Target, the bacterial transcription elongation factor GreAB: MSTMTSNRTIYITKADMTRLRSLIESMKSSREDLKTLRAELDQAQVVTAEELPEDVISMNSKASLRDLETDELMVYTLVFPAKANIDEGMISVLAPIGTAMLGRKVGDEFAWQIPAGTVRLKVENVLYQPEAAGHFNL

Starting nanobody: QVQLVETGGGLVQAGGSLRLSCATSGFSVSKFAMGWYRQAPGKERELVASILRGGRTFYADSVKGRFTISRDNAKNTISLEMNSLKPDDTAVYYCNIDGFYREADDNWGQGTQVTVSS

Co-folded model of the target and the binder:
């Protein structure tokens, strides 16, 4: 079941855009399942790290997400695939949940499509954002 | 790091029963939604059943009332009890974590073959 259209506009740093484009380009051209991420990057507003709002989930950000149906809290760090470790909550940006998280800000509600249906999530906090912490080039 | 090993398949007559098991490592099954999937020859892999973090279950319409998914957190396994099997249930069955992998990702186990004869 498709969740949301790819018409949202997100802020993304130039460094993250460059790395995300390189990552997607390195994959096989038949990865049609990444069309939503490609579309979001195509529509994104590229900003400097200093211009990025501190409450936005950027690459390597740690965020808390509230499941709106069950009221459970999940804490994930959004990472590039090489650092993914789901048991430690380090979630690849290429994973469906990771793609849905990228660029969301505190207070945003969004849909996470899983095979069993739709999970409605809310961004409660951004616990760590590299740009806000002055941690560039991660 | 994540590994998924499916067992329990086999050849069974229509109306029979099988119990599949999924041994997992590299994560705790209690922290994630888990699913059983199947892929018949020439078809795409389809979700059969899911068990969510809180224990709520979901079943494809084609298996409702016949299949039961369960989770054993202590053994780090999930199971699929399949009753009243039909020839249309013939497929390779797989388990996986829901929502963290895409269909094209290379993270699936070998699966376990279920063959239901008429």
């Amino acid at each position: 079941m498709s969740t949301m259209t790819s018409n949202r506009t997100i802020y993304i740093t130039k460094a993250d855009m460059t790395r995300l484009r390189s990552l997607i380009e390195s994959m096989k051209s038949s990865r049609e399942d990444l069309k939503t991420l490609r579309a979001e990057l195509d529509q994104a507003q590229v900003v400097t790290a200093e211009e990025l709002p501190e409450d936005v989930i950027s690459m390597n950000s740690k965020a808390s997400l509230r499941d709106l149906e069950t009221d459970e809290l999940m804490v994930y760090t959004l990472v590039f695939p090489a650092k993914a470790n789901i048991d430690e909550g380090m979630i690849s940006v290429l994973a469906p949940i990771g793609t849905a998280m990228l660029g969301r800000k505190v207070g945003d509600e969004f849909a996470w499509q899983i095979p069993a249906g739709t999970v409605r999530l809310k961004v409660e906090n951004v616990l760590y954002q590299p740009e806000a912490a002055g941690h560039f080039n991660l | 790091q994540v590994q998924l090993v499916e067992t329990g398949g086999g050849l069974v007559q229509a109306g029979g029963s099988l119990r599949l098991s999924c041994a997992t490592s590299g994560f705790s099954v209690s922290k994630f939604a888990m699913g059983w999937y199947r892929q018949a020859p020439g078809k795409e892999r389809e979700l059969v059943a899911s068990i969510l973090r809180g224990g709520r279950t979901f079943y494809a319409d084609s298996v409702k009332g016949r299949f039961t998914i369960s989770r054993d957190n202590a053994k780090n396994t999930i199971s699929l009890e399949m009753n009243s099997l039909k020839p249309d249930d013939t497929a390779v069955y797989y388990c996986n974590i829901d929502g963290f992998y895409r269909e094209a990702d290379d993270n699936w186990g070998q699966g376990t073959q279920v063959t239901v004869s008429s």

The starting nanobody lay across a largely nonpolar site. Its CDR3 covered target Y76, I97 and W112, CDR1 met target I86, and CDR2 and the framework reached target P115 and A116. Salt bridges formed with target R31, E69 and E72. All structures and outcomes described here were computed, and none was measured in the laboratory. Numbering is sequential along each chain rather than by an antibody scheme, and residues not marked as the target's belong to the binder.

## Design 1: Y101→L and D105→R

Both mutations lay in CDR3, where Y101 had grazed target I86 and P96, and D105 had formed a salt bridge with target R31. Predicted affinity fell sharply, and the starting nanobody remained the parent sequence. The variant could not be placed reliably on the target. Reversing the charge beside target R31 may have caused repulsion, but the two mutations were not tested separately.

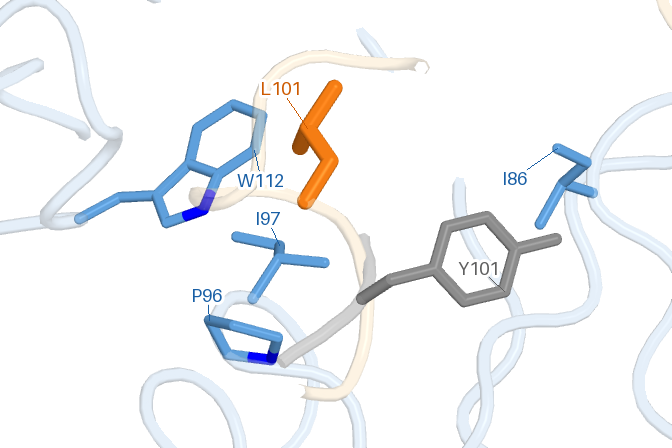
Y101→L, with the variant overlaid on the earlier pose, showing the old side chain in gray, the new in orange, and target I86, P96, I97 and W112 in blue. Throughout, dashed lines are the polar contacts of just the one model drawn; some don't hold up in repeat predictions, and the text doesn't count them.

## Design 2: R102→F

In CDR3, R102 had hydrogen-bonded to target T99 and the backbone of target D33 and L94, while lying near the like-charged target R31. Phenylalanine was predicted to be neutral and was not kept. It only brushed target A95 and P96, and the pose shifted, bringing L52 against target I114 and A116. Relief of repulsion and the new packing may have offset the lost hydrogen bonds.

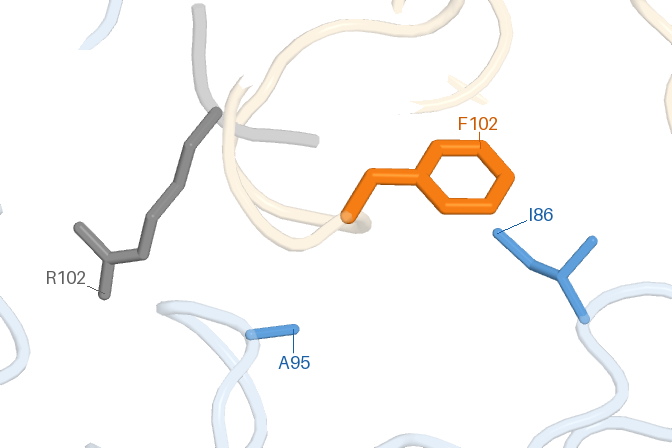
R102→F near target I86 and A95, with the old binder overlaid on the new pose.

## Design 3: R56→G and F58→Y

These CDR2 mutations replaced R56, which had paired with target E69, and F58, which had rested on target A116. Predicted affinity was essentially unchanged, so the parent sequence stood. G56 made no lasting contact, Y58 still met target A116, and the S28 backbone gained a hydrogen bond to target D87. The salt bridge probably contributed little, unless the other changes compensated for it.

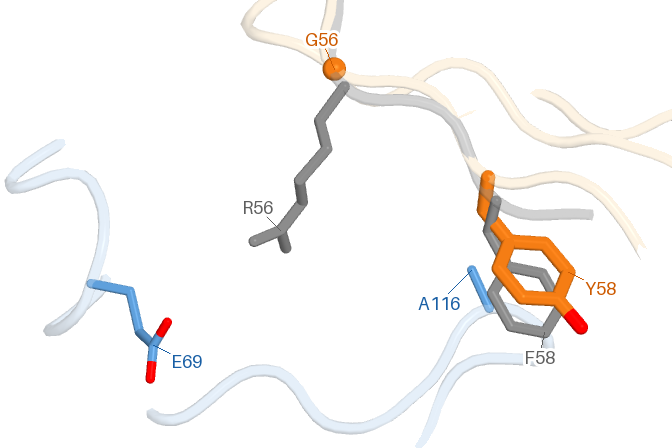
R56→G and F58→Y with target E69 and A116.

## Design 4: Y101→N and A104→V

In CDR3, Y101 had lightly touched target I86 and P96, and A104 had lain against target R31. The pair was predicted to be strongly deleterious and was discarded. No dependable pose emerged, so contacts could not explain the result. A small polar residue at 101 may have suited the nonpolar surface poorly, or the branched valine may have crowded the loop.

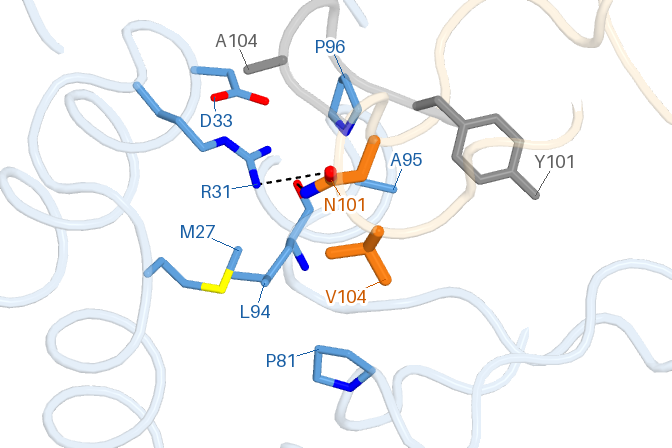
Y101→N and A104→V with target R31, D33, L94 and P96.

## Design 5: F27→L and R53→V

F27 in CDR1 had skimmed target I86 and D87, while R53 in CDR2 had formed a salt bridge with target E72 and packed against target M74. The design came out behind in the prediction and was dropped. L27 retained only a faint contact with target D87. V53 touched target E72 but could not balance its charge, a plausible source of the loss, although position 27 may also have contributed.

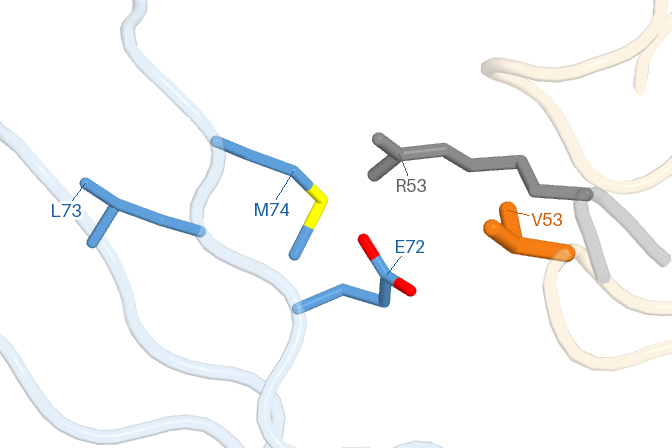
R53→V with target E72, L73 and M74.

## Design 6: G99→A and Y101→F

The G99 backbone in CDR3 had hydrogen-bonded to target W112 and the backbone of target I97. Y101 had made only marginal contact with target I86 and P96. Predicted affinity rose sharply, and this design became the parent sequence.

In a shifted pose, F101 packed against target Y76, I97 and W112, while A99 merely grazed target P96. F100 moved from target Y76 toward target P96, A33 and D98 met target W112, and Y37 and D98 left target P115. Removing the hydroxyl probably let the ring settle among nonpolar side chains without burying a polar group. Alanine may also have reshaped the loop, so neither mutation could take sole credit.

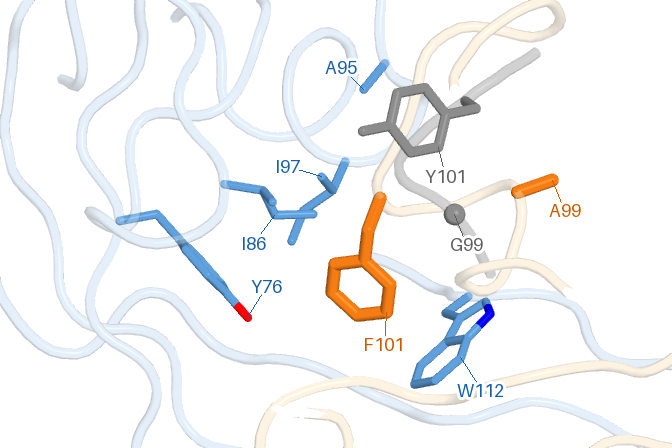
G99→A and Y101→F near target Y76, I97 and W112, with the old binder overlaid on the new pose.

## Design 7: F32→I

F32 in CDR1 had packed against target I86. Isoleucine was predicted to be beneficial and was carried forward. I32 kept that contact, S28 gained backbone and side-chain hydrogen bonds to target D87, and R56 reached target T70, although R53 left target M74. The smaller side chain may have let CDR1 sit closer while preserving its nonpolar packing.

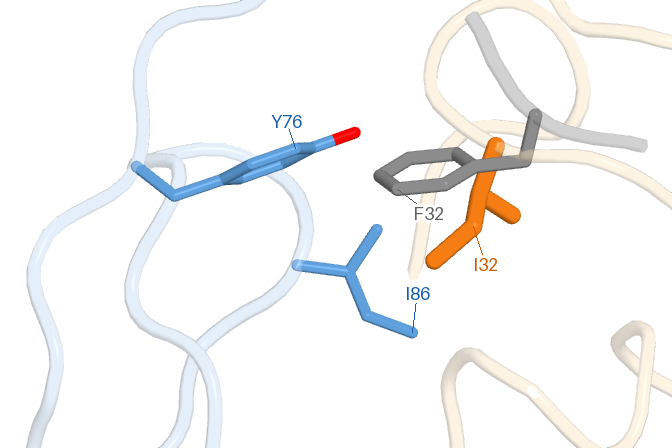
F32→I with target Y76 and I86.

## Design 8: F27→Y and F100→M

In the new parent sequence, F27 rested on target I86. F100 in CDR3 lay among target P96, I97, F110, A111 and W112, with a backbone hydrogen bond to target I97. The double mutant came out far behind in the prediction and was rejected. Y27 still met target I86, and M100 kept the hydrogen bond but packed only against target I97 and W112. A33 and L52 both lost target W112. Flexible methionine probably filled the space less well than a ring, though a cost from Y27 could not be excluded.

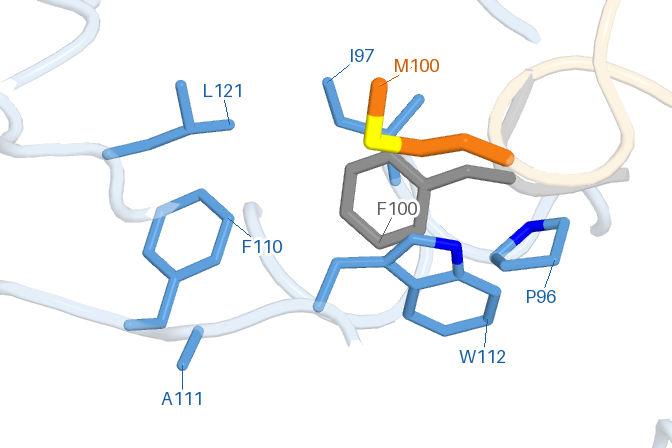
F100→M with target P96, I97, F110, A111 and W112.

## Design 9: F100→I

This mutation alone replaced the ring that had contacted target P96, I97 and the strand from F110 to W112. Predicted affinity fell steeply, and F100 was retained. I100 preserved the backbone hydrogen bond but none of the packing. The pose shifted, and A33 and L52 again left target W112, losses that a new salt bridge from E103 to target R31 apparently did not repay. Nonpolar character seemed insufficient here without the reach and flat shape of phenylalanine.

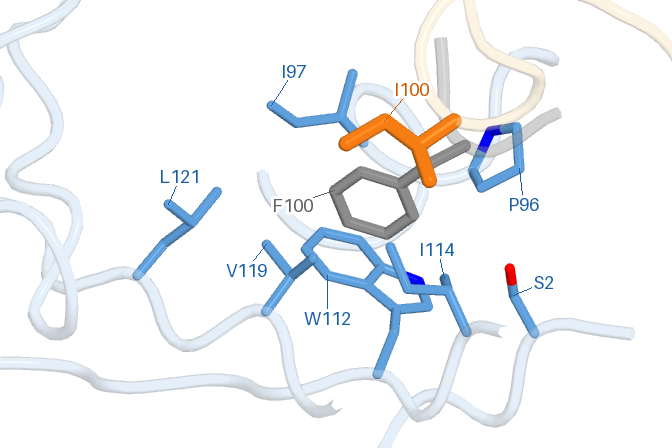
F100→I with target P96, I97, W112 and I114.

## Design 10: I32→R and F58→Y

I32 had contacted target I86, and F58 had covered target I114, P115 and A116. Together the mutations were predicted to be deleterious, and neither was kept. R32 still packed against target I86, hydrogen-bonded to its backbone and formed a salt bridge with target D87. However, F27 lost target I86, S28 lost its side-chain bond to target D87, and Y58 lost target A116. Arginine may have gained its contacts at its neighbours' expense, although its effect was not isolated.

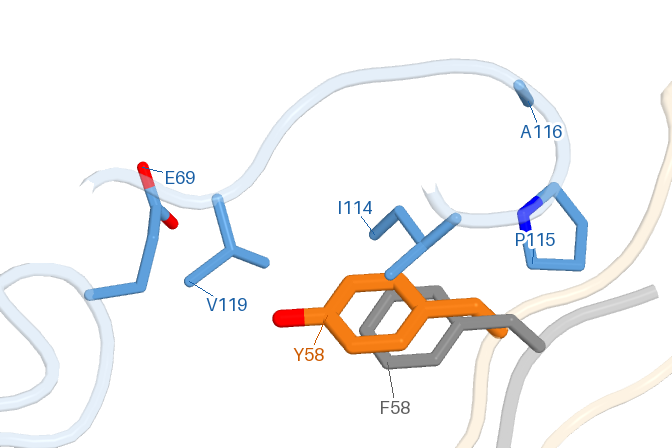
F58→Y with target I114, P115, A116 and V119.

## Design 11: F27→Q

The F27 ring in CDR1 had lain against target I86. With glutamine in its place, predicted affinity fell, leaving the parent sequence unchanged. Q27 maintained that contact and added a hydrogen bond to target D87, while A104 lost target D33. The contacts did not clearly explain the decline. The new bond may not have covered the cost of stripping water from an amide beside a nonpolar residue.

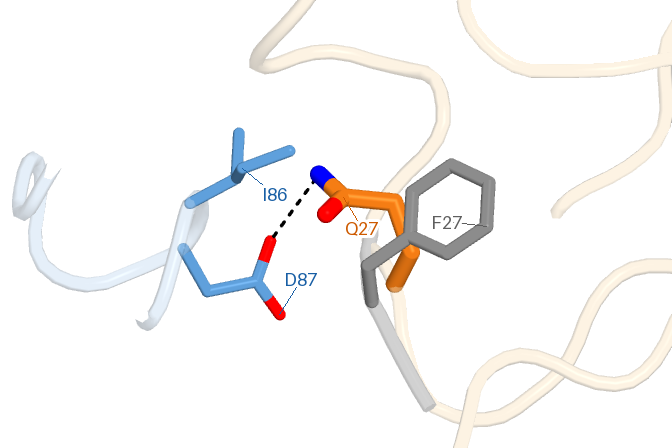
F27→Q with target I86 and D87.

## Design 12: F27→W and S28→N

F27 had touched target I86, and its neighbour S28 had held target D87 through both backbone and side chain. The prediction put this design far behind, and it was set aside. W27 stayed on target I86, but N28 kept only the backbone bond. Farther away, D98 lost its hydrogen bond to target W112, and F100 lost target F110. The two larger residues may have displaced CDR1 enough to disturb CDR3.

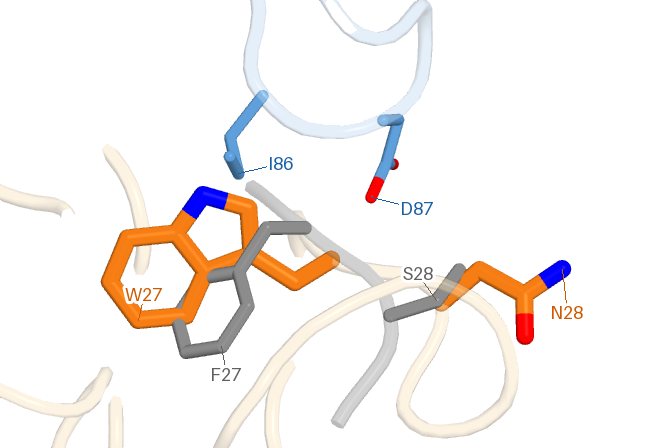
F27→W and S28→N with target I86 and D87.

## Design 13: I32→G and F101→Y

I32 had packed against target I86, and F101 against target Y76, I97 and W112. Predicted affinity fell by a wide margin, so both original residues stayed. The pose shifted, G32 had no persistent contact, and Y101 met only target I97. This was consistent with a penalty for restoring the hydroxyl, but removing the side chain at 32 could also have accounted for the loss.

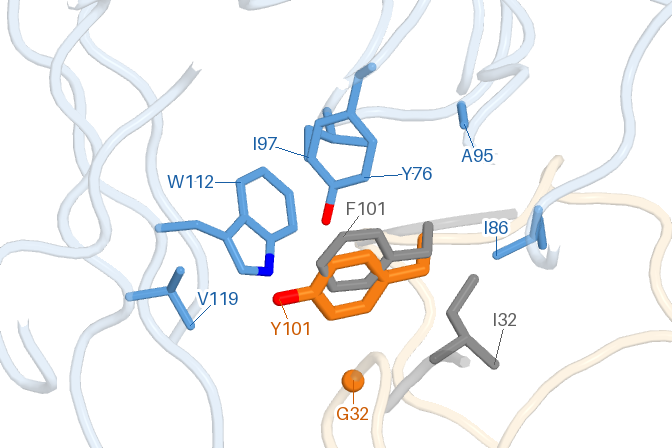
I32→G and F101→Y with target Y76, I86, I97 and W112.

## Design 14: E103→D and A104→G

In CDR3, E103 had contacted target P81, S92 and L94 and hydrogen-bonded to target S92. A104 had touched target D33, with a backbone hydrogen bond to target R31. The design came out ahead in the prediction and became the parent sequence. D103 formed a salt bridge with target R31 while keeping its hold on target S92 and L94. G104 only brushed target R31 and D33, and F58 gained target V119. The shorter acid and flexible glycine may together have allowed better charge pairing.

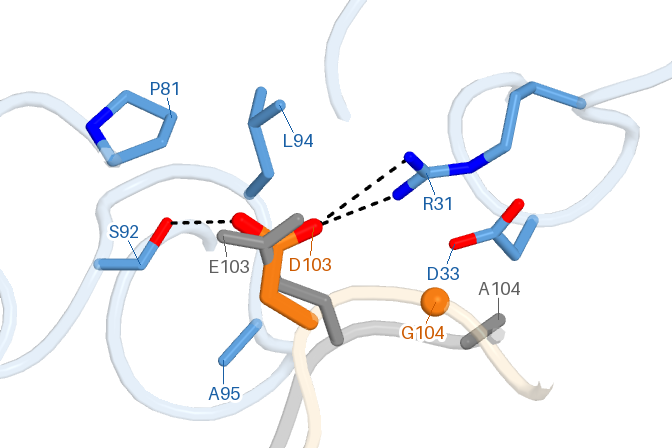
E103→D and A104→G with target R31, D33, S92 and L94.

## Design 15: F100→G

This mutation removed the side chain that had packed against target P96, I97, F110 and W112. It was predicted to be strongly deleterious and was not adopted. G100 retained only the backbone hydrogen bond to target I97. A33 and L52 lost target W112, as with the other replacements of F100, and R53 lost its salt bridge with target E72. The ring probably both filled the site and positioned the surrounding loops.

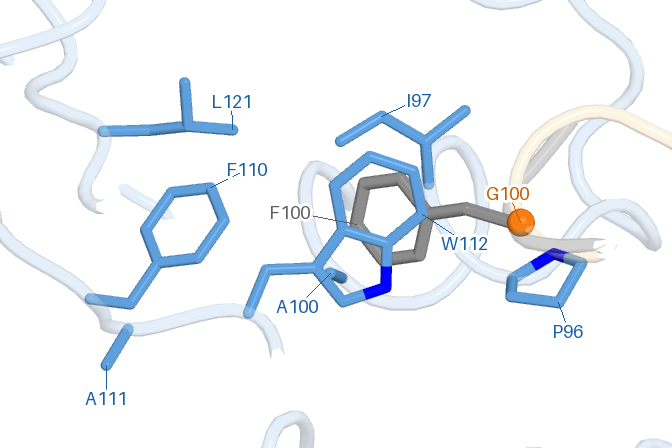
F100→G with target P96, I97, F110 and W112.

## Final sequence and interface preferences

Design 14 was the best overall, carrying F32→I, G99→A, Y101→F, E103→D and A104→G. Its predicted affinity was far above that of the starting nanobody, and its interface was modelled with confidence.

Final nanobody: QVQLVETGGGLVQAGGSLRLSCATSGFSVSKIAMGWYRQAPGKERELVASILRGGRTFYADSVKGRFTISRDNAKNTISLEMNSLKPDDTAVYYCNIDAFFRDGDDNWGQGTQVTVSS

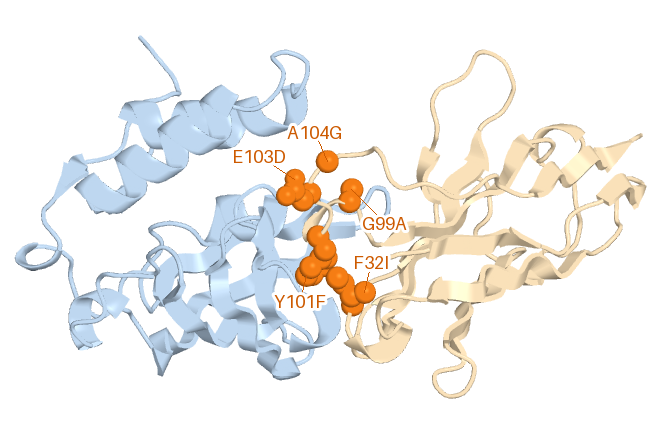
The final complex, with the target in pale blue, the binder in pale orange and side chains that differ from the start as orange spheres.

The predictions favored an aromatic core in CDR3, with F100 against target P96, I97, F110 and W112, and F101 against target Y76, I97 and W112. The evidence was most direct for F100, since F101 arrived together with A99. A33, L52 and D98 completed the packing around target W112. In CDR1, the preferred arrangement placed phenylalanine at 27 and isoleucine at 32 on target I86, with a small hydrogen-bonding serine at 28 beside target D87.

Around this core, the favored design paired R53 with target E72 and a short acid at 103, followed by glycine, with target R31. F58 covered the target surface near I114 and A116, while the salt bridge from R56 appeared less important. The predictions argued against nonaromatic residues at 100 and glutamine at 27 and, from paired mutations only, against polar residues at 101, arginine or glycine at 32, and arginine at 105. Added hydrogen bonds or salt bridges did not improve predicted affinity when packing around target I86 or W112 was lost with them.